An exposed β-strand offers a binder backbone hydrogen bonds, but these must compete with water, and the side chains around them must fit whatever lies on either side. This site, on a DUF1697 domain-containing protein from Microbacterium, posed that problem: its strands were flanked by helices and loops that mixed hydrophobic, polar and charged residues. All structures and binding effects described here were computed, and none was measured.

Target sequence: MAIHEEFGVDTPVIHRTHAQLVSSESAQPFPGGEVKSVHAMFLEGAPSGGAIEALQQRLRDTERIALIGDDLWIDYGAGGVHSTKLTGTVLDRALGVAGTARNLRTTRTLIELTA

Starting antibody Fv: VH: EVQLVESGGGLVQPGGSLRLSCVASGLTNSYNPNSWVRQAPGKGLEWVSAINGDKSSPYYSDSVKGRFTISRDSSMNTLYLQMDSLRVEDTAVYFCARDVLVVYRSKLSSVIYFAYWGQGTLVTVSS VL: QSVVTQPPSVSAAPGQKVTISCSGGSFKIGVFGVSWYQQLPGTAPKLLIYDNYFRYSGIPDRFSGSKSGTSATLDITGLQTGDEADYYCGTSKSWDHPIVFGGGTKLTVL

Binder residues are marked HC (heavy chain) or LC (light chain) and numbered sequentially along each chain; unmarked residues belong to the target. Each mutant was made from, and compared with, the baseline, meaning the best design up to that point. Initially, CDR-H3 lay against the strand carrying R64, I65 and I68.

## HC R105F

HC R105, in CDR-H3, hydrogen-bonded to the backbone of Q57 and lay against Q57 and L59. Phenylalanine here was predicted to weaken binding greatly, and no reliable pose emerged. A rigid ring with no hydrogen-bond donor probably could not replace arginine's flexible, polar reach.

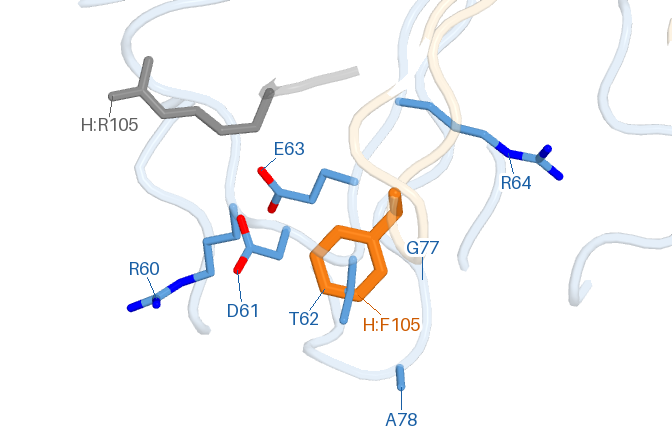
HC R105F overlaid on the baseline pose near R60, E63 and R64, with the old side chain gray, the new one orange and target residues blue. Only one of the repeated predictions is pictured each time, with dashes for its possible hydrogen bonds; the text goes by what most predictions agree on, which may be fewer bonds.

## HC S106I

The next CDR-H3 residue, HC S106, only grazed Q56. The isoleucine mutant was expected to be a much weaker binder and could not be placed with confidence. So slight a contact does not explain this, although β-branching may have disturbed the loop.

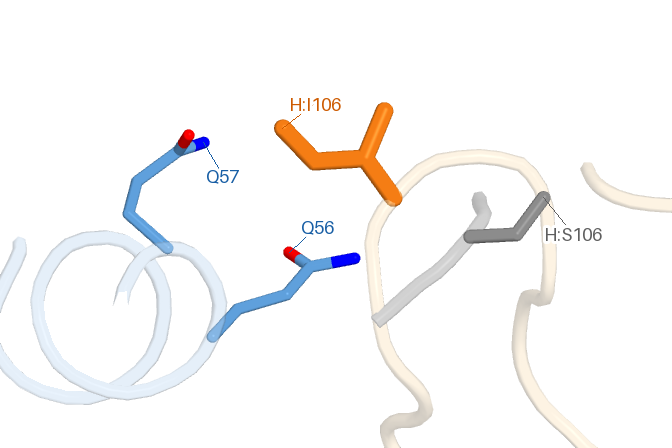
HC S106I with Q56 and Q57.

## LC Y56P

In CDR-L2, LC Y56 brushed A27. Proline was predicted to strengthen binding, and this mutant became the baseline. The proline made no lasting contact, but HC T28 in CDR-H1 gained packing and a hydrogen bond with S23. The benefit therefore seemed indirect, perhaps a small change in how the Fv sat.

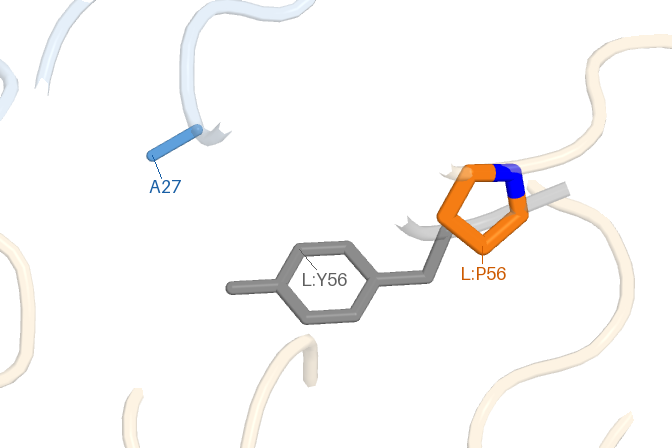
LC Y56P beside A27.

## HC L101M

HC L101 in CDR-H3 lightly touched I65, A66 and L67. Methionine left predicted binding essentially unchanged and was not adopted. It still skimmed I65 and A66, suggesting that a flexible hydrophobic residue of similar size could serve equally well.

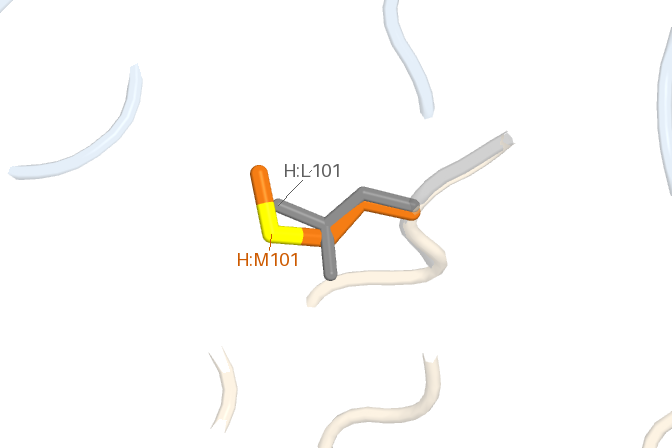
HC L101M, with no target residue near enough to draw.

## HC N29S + HC V103F

HC N29 in CDR-H1 rested on G69 and hydrogen-bonded to D70. HC V103 in CDR-H3 packed against I52, Q56 and I65 and paired its backbone with I65. Together, the mutations were predicted to weaken binding sharply. Serine lost the D70 bond and scarcely reached G69, while phenylalanine kept the backbone pairing but lost the packing on I65. Either loss could have been responsible.

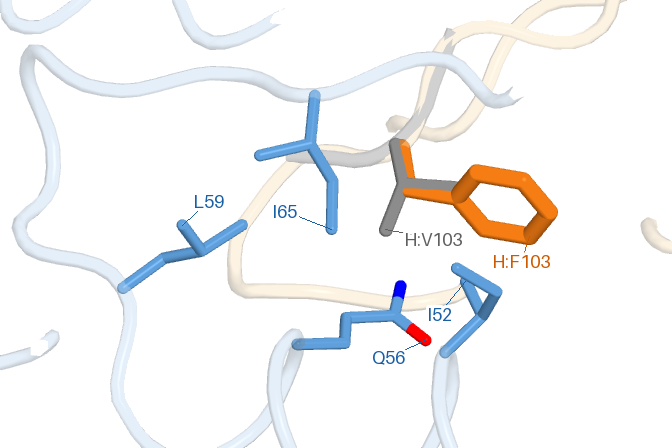
HC V103F among I52, Q56, L59 and I65.

## HC K107L

HC K107, further along CDR-H3, leaned on Q56. With leucine, the design was expected to be a far weaker binder. The new side chain hardly reached Q56, so lysine's length, and possibly its charge, appeared better suited to this polar helix surface.

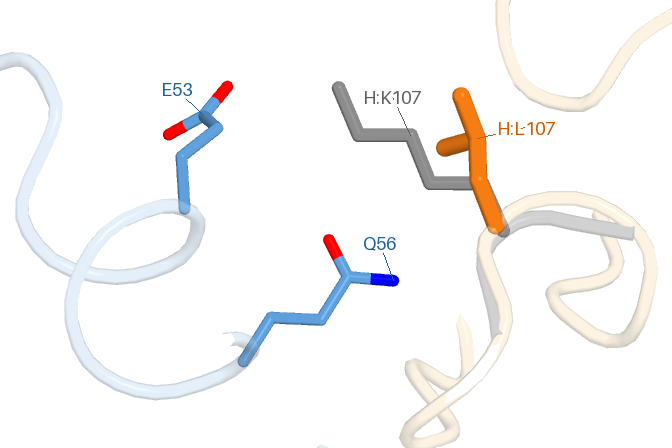
HC K107L near E53 and Q56.

## HC D54Y + HC R105F

HC D54 in CDR-H2 hydrogen-bonded to the backbone of G50 and I52 and packed on I52, while HC R105 lay against L59. The predicted weakening was severe, and no dependable pose was found. Since HC R105F had done similar damage alone, little could be inferred about the tyrosine.

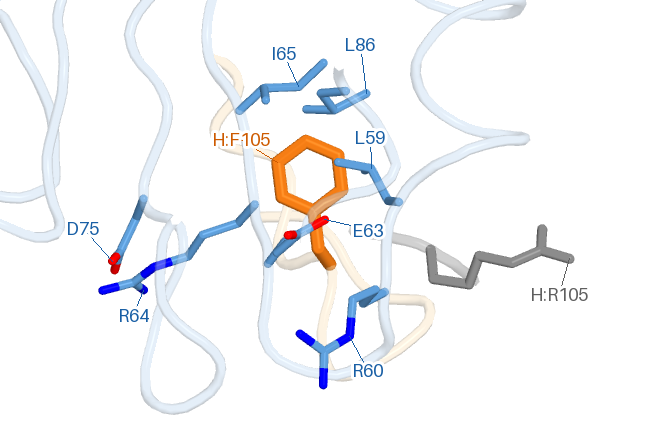
HC R105F overlaid on the baseline pose near L59, R60, E63 and R64.

## HC V100A

HC V100 in CDR-H3 sat against I68 on the target strand. Truncation to alanine was predicted to weaken binding drastically, leaving the pose uncertain. Valine's methyl groups probably supplied hydrophobic contact that alanine was too short to make.

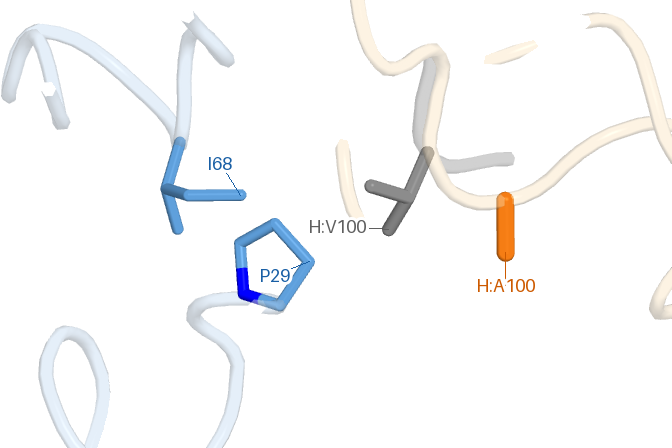
HC V100A with P29 and I68.

## HC Y104R

HC Y104 in CDR-H3 packed on R64, hydrogen-bonded to it, and bonded to Q56 through its own backbone. The arginine mutant was expected to be a stronger binder and replaced the baseline. It kept the packing on R64 but lost those hydrogen bonds and brought like charges together. Arginines can stack, but these contacts did not account for the gain.

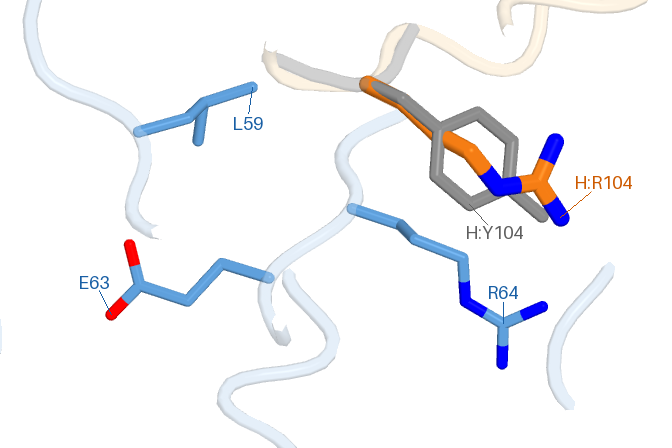
HC Y104R beside L59, E63 and R64.

## HC D54L + HC K55I

In CDR-H2, HC D54 packed on I52 and hydrogen-bonded to the backbone of G50 and I52, whereas HC K55 had no persistent contact. The pair of mutations was predicted to strengthen binding and was carried forward. HC L54 formed backbone-to-backbone bonds with G50, A51 and I52 and packed on I52 and L67, and HC I55 also covered I52. Hydrophobic side chains plausibly suited this patch better than charged ones, though their separate contributions were unknown. The gain came despite the loss of HC Y116's contact with A27 and LC D51's salt bridge to R64.

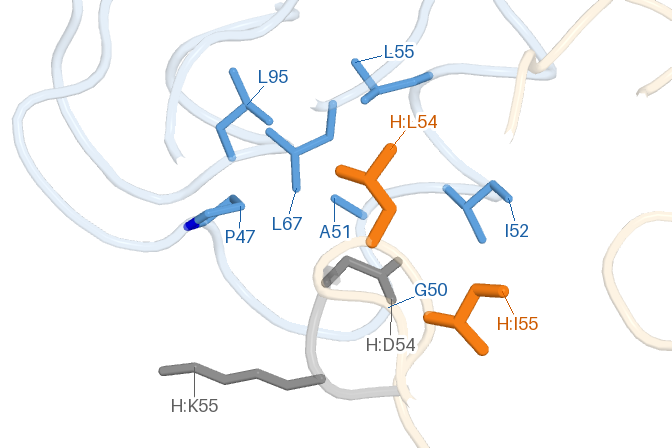
HC D54L + HC K55I with G50, A51, I52, L55 and L67.

## HC V102T

HC V102 in CDR-H3 nestled against P29, F30 and R64. Threonine, similar in shape, was predicted to weaken binding. It retained F30 and R64 but lost P29, and the framework residue LC Y50 lost its hydrogen bond to the P29 backbone. A hydroxyl was probably a poor substitute for a methyl in this largely nonpolar niche.

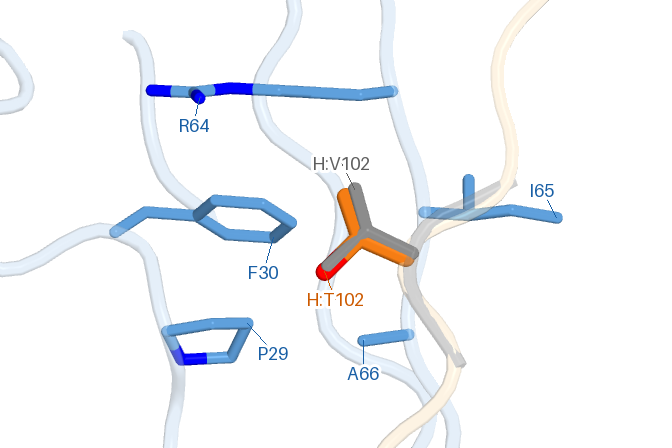
HC V102T among P29, F30 and R64.

## HC R98P

At the base of CDR-H3, HC R98 made only glancing contact with L67, I68 and G69. A far weaker binder was expected from the proline mutant. Proline had no stable contact, and although the HC R104 backbone gained a bond to Q56, HC L54 lost its bond to A51 and HC I55 its packing on I52. Constraining the loop's base may have shifted the wider interface.

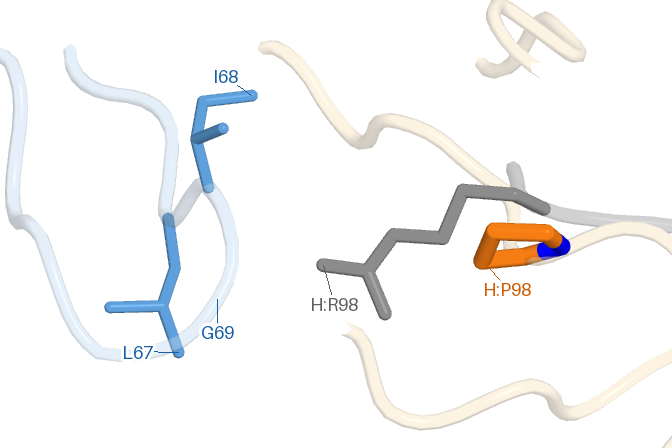
HC R98P near L67, I68 and G69.

## LC W95N

LC W95 in CDR-L3 packed against I52. Predicted binding weakened with asparagine, which left I52 and merely brushed Q56. HC L54 lost its backbone bonds to G50 and A51, and HC R105 its backbone bond to Q56, while HC R104 gained one. The large indole may have helped hold the start of this helix against CDR-H2.

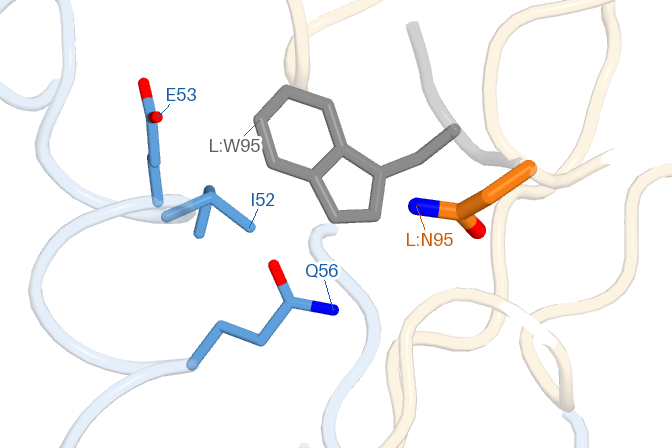
LC W95N with I52, E53 and Q56.

## HC L101F + HC V102T

In CDR-H3, HC L101 skimmed I52 and I65 through L67, and HC V102 packed on P29, F30 and R64. This mutant was expected to be a much weaker binder. Phenylalanine made only faint contacts, and threonine again lost P29. LC Y50 reached P31, but HC T28 left A19 and HC L54 lost its bonds to G50 and A51. The decline exceeded that of HC V102T alone, suggesting that the ring added a cost, at least beside threonine.

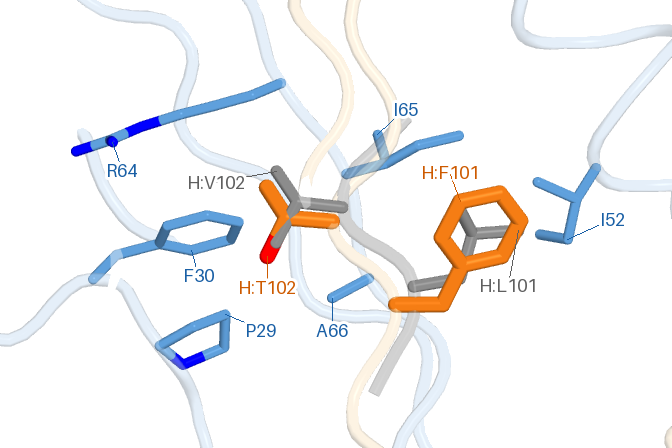
HC L101F + HC V102T with P29, F30, I52, R64, I65 and A66.

## HC L54A + HC V102W

HC L54 tied CDR-H2 to the G50–I52 backbone and packed on I52 and L67, while HC V102 occupied the niche by P29, F30 and R64. These mutations were predicted to weaken binding heavily, and no trustworthy pose resulted. Alanine may have given up packing, or tryptophan may have crowded the niche; the effects could not be separated.

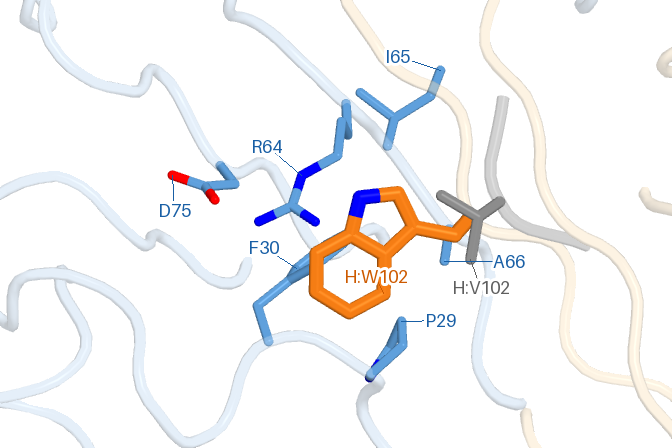
HC V102W overlaid on the baseline pose near P29, F30 and R64.

## HC Y116W + LC W95H

HC Y116, at the end of CDR-H3, grazed A27, and LC W95 covered I52. The double mutant was expected to be a weaker binder. HC W116 remained marginal, and LC H95 made no sustained contact. The backbones of HC L27 and HC R104 gained bonds to Q20 and Q56, respectively, but HC T28 lost its bond to S23 and HC L54 those to G50 and A51. The resemblance to LC W95N implicated the missing indole, without clearing HC Y116W.

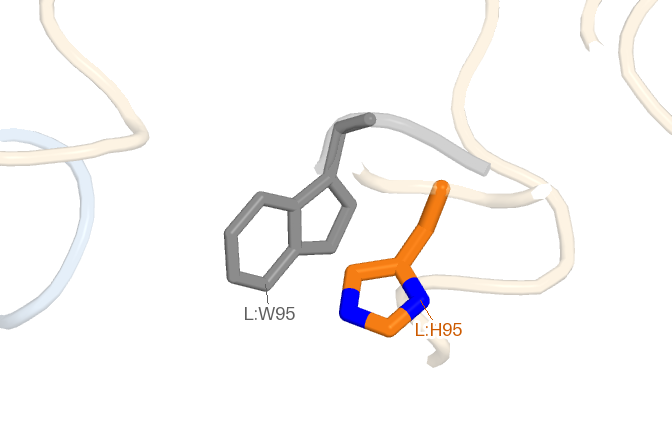
LC W95H, with the baseline overlaid on the mutant's pose and no target residue near enough to draw.

## Overall design and site preferences

The best design combined LC Y56P + HC Y104R + HC D54L + HC K55I. It was expected to be a far stronger binder than the starting Fv, and its interface was modelled with confidence.

Final sequence: VH: EVQLVESGGGLVQPGGSLRLSCVASGLTNSYNPNSWVRQAPGKGLEWVSAINGLISSPYYSDSVKGRFTISRDSSMNTLYLQMDSLRVEDTAVYFCARDVLVVRRSKLSSVIYFAYWGQGTLVTVSS VL: QSVVTQPPSVSAAPGQKVTISCSGGSFKIGVFGVSWYQQLPGTAPKLLIYDNYFRPSGIPDRFSGSKSGTSATLDITGLQTGDEADYYCGTSKSWDHPIVFGGGTKLTVL

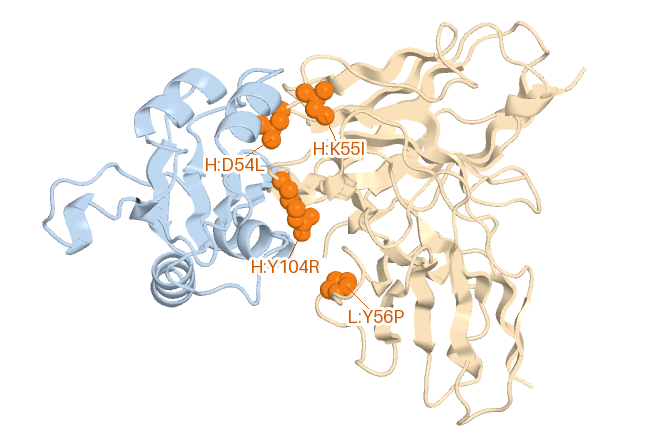
The final complex, with the target pale blue, the binder pale orange and side chains that differ from the start as orange spheres.

The predictions favored compact hydrophobic residues along the target strand: HC V100 on I68, HC V102 against P29, F30 and R64, and HC V103 paired with I65. Around I52, they favored larger nonpolar side chains, namely HC L54 and HC I55 together with LC W95. Long, basic residues were preferred toward Q56 through R64, at HC 104, 105 and 107, although the advantage of HC R104 remained unexplained. CDR-H1 added hydrogen bonds from HC T28 and HC S30 to S23 and from HC N29 to D70, and proline at LC 56 appeared to help indirectly.

The predictions disfavored shrinking HC V100, making HC V102 polar, replacing LC W95 with a smaller polar residue, and placing the tested hydrophobic residues at HC 105 through 107. Light contact did not make a position safe to change: HC L101 tolerated methionine, but HC R98P and HC S106I both carried large predicted costs.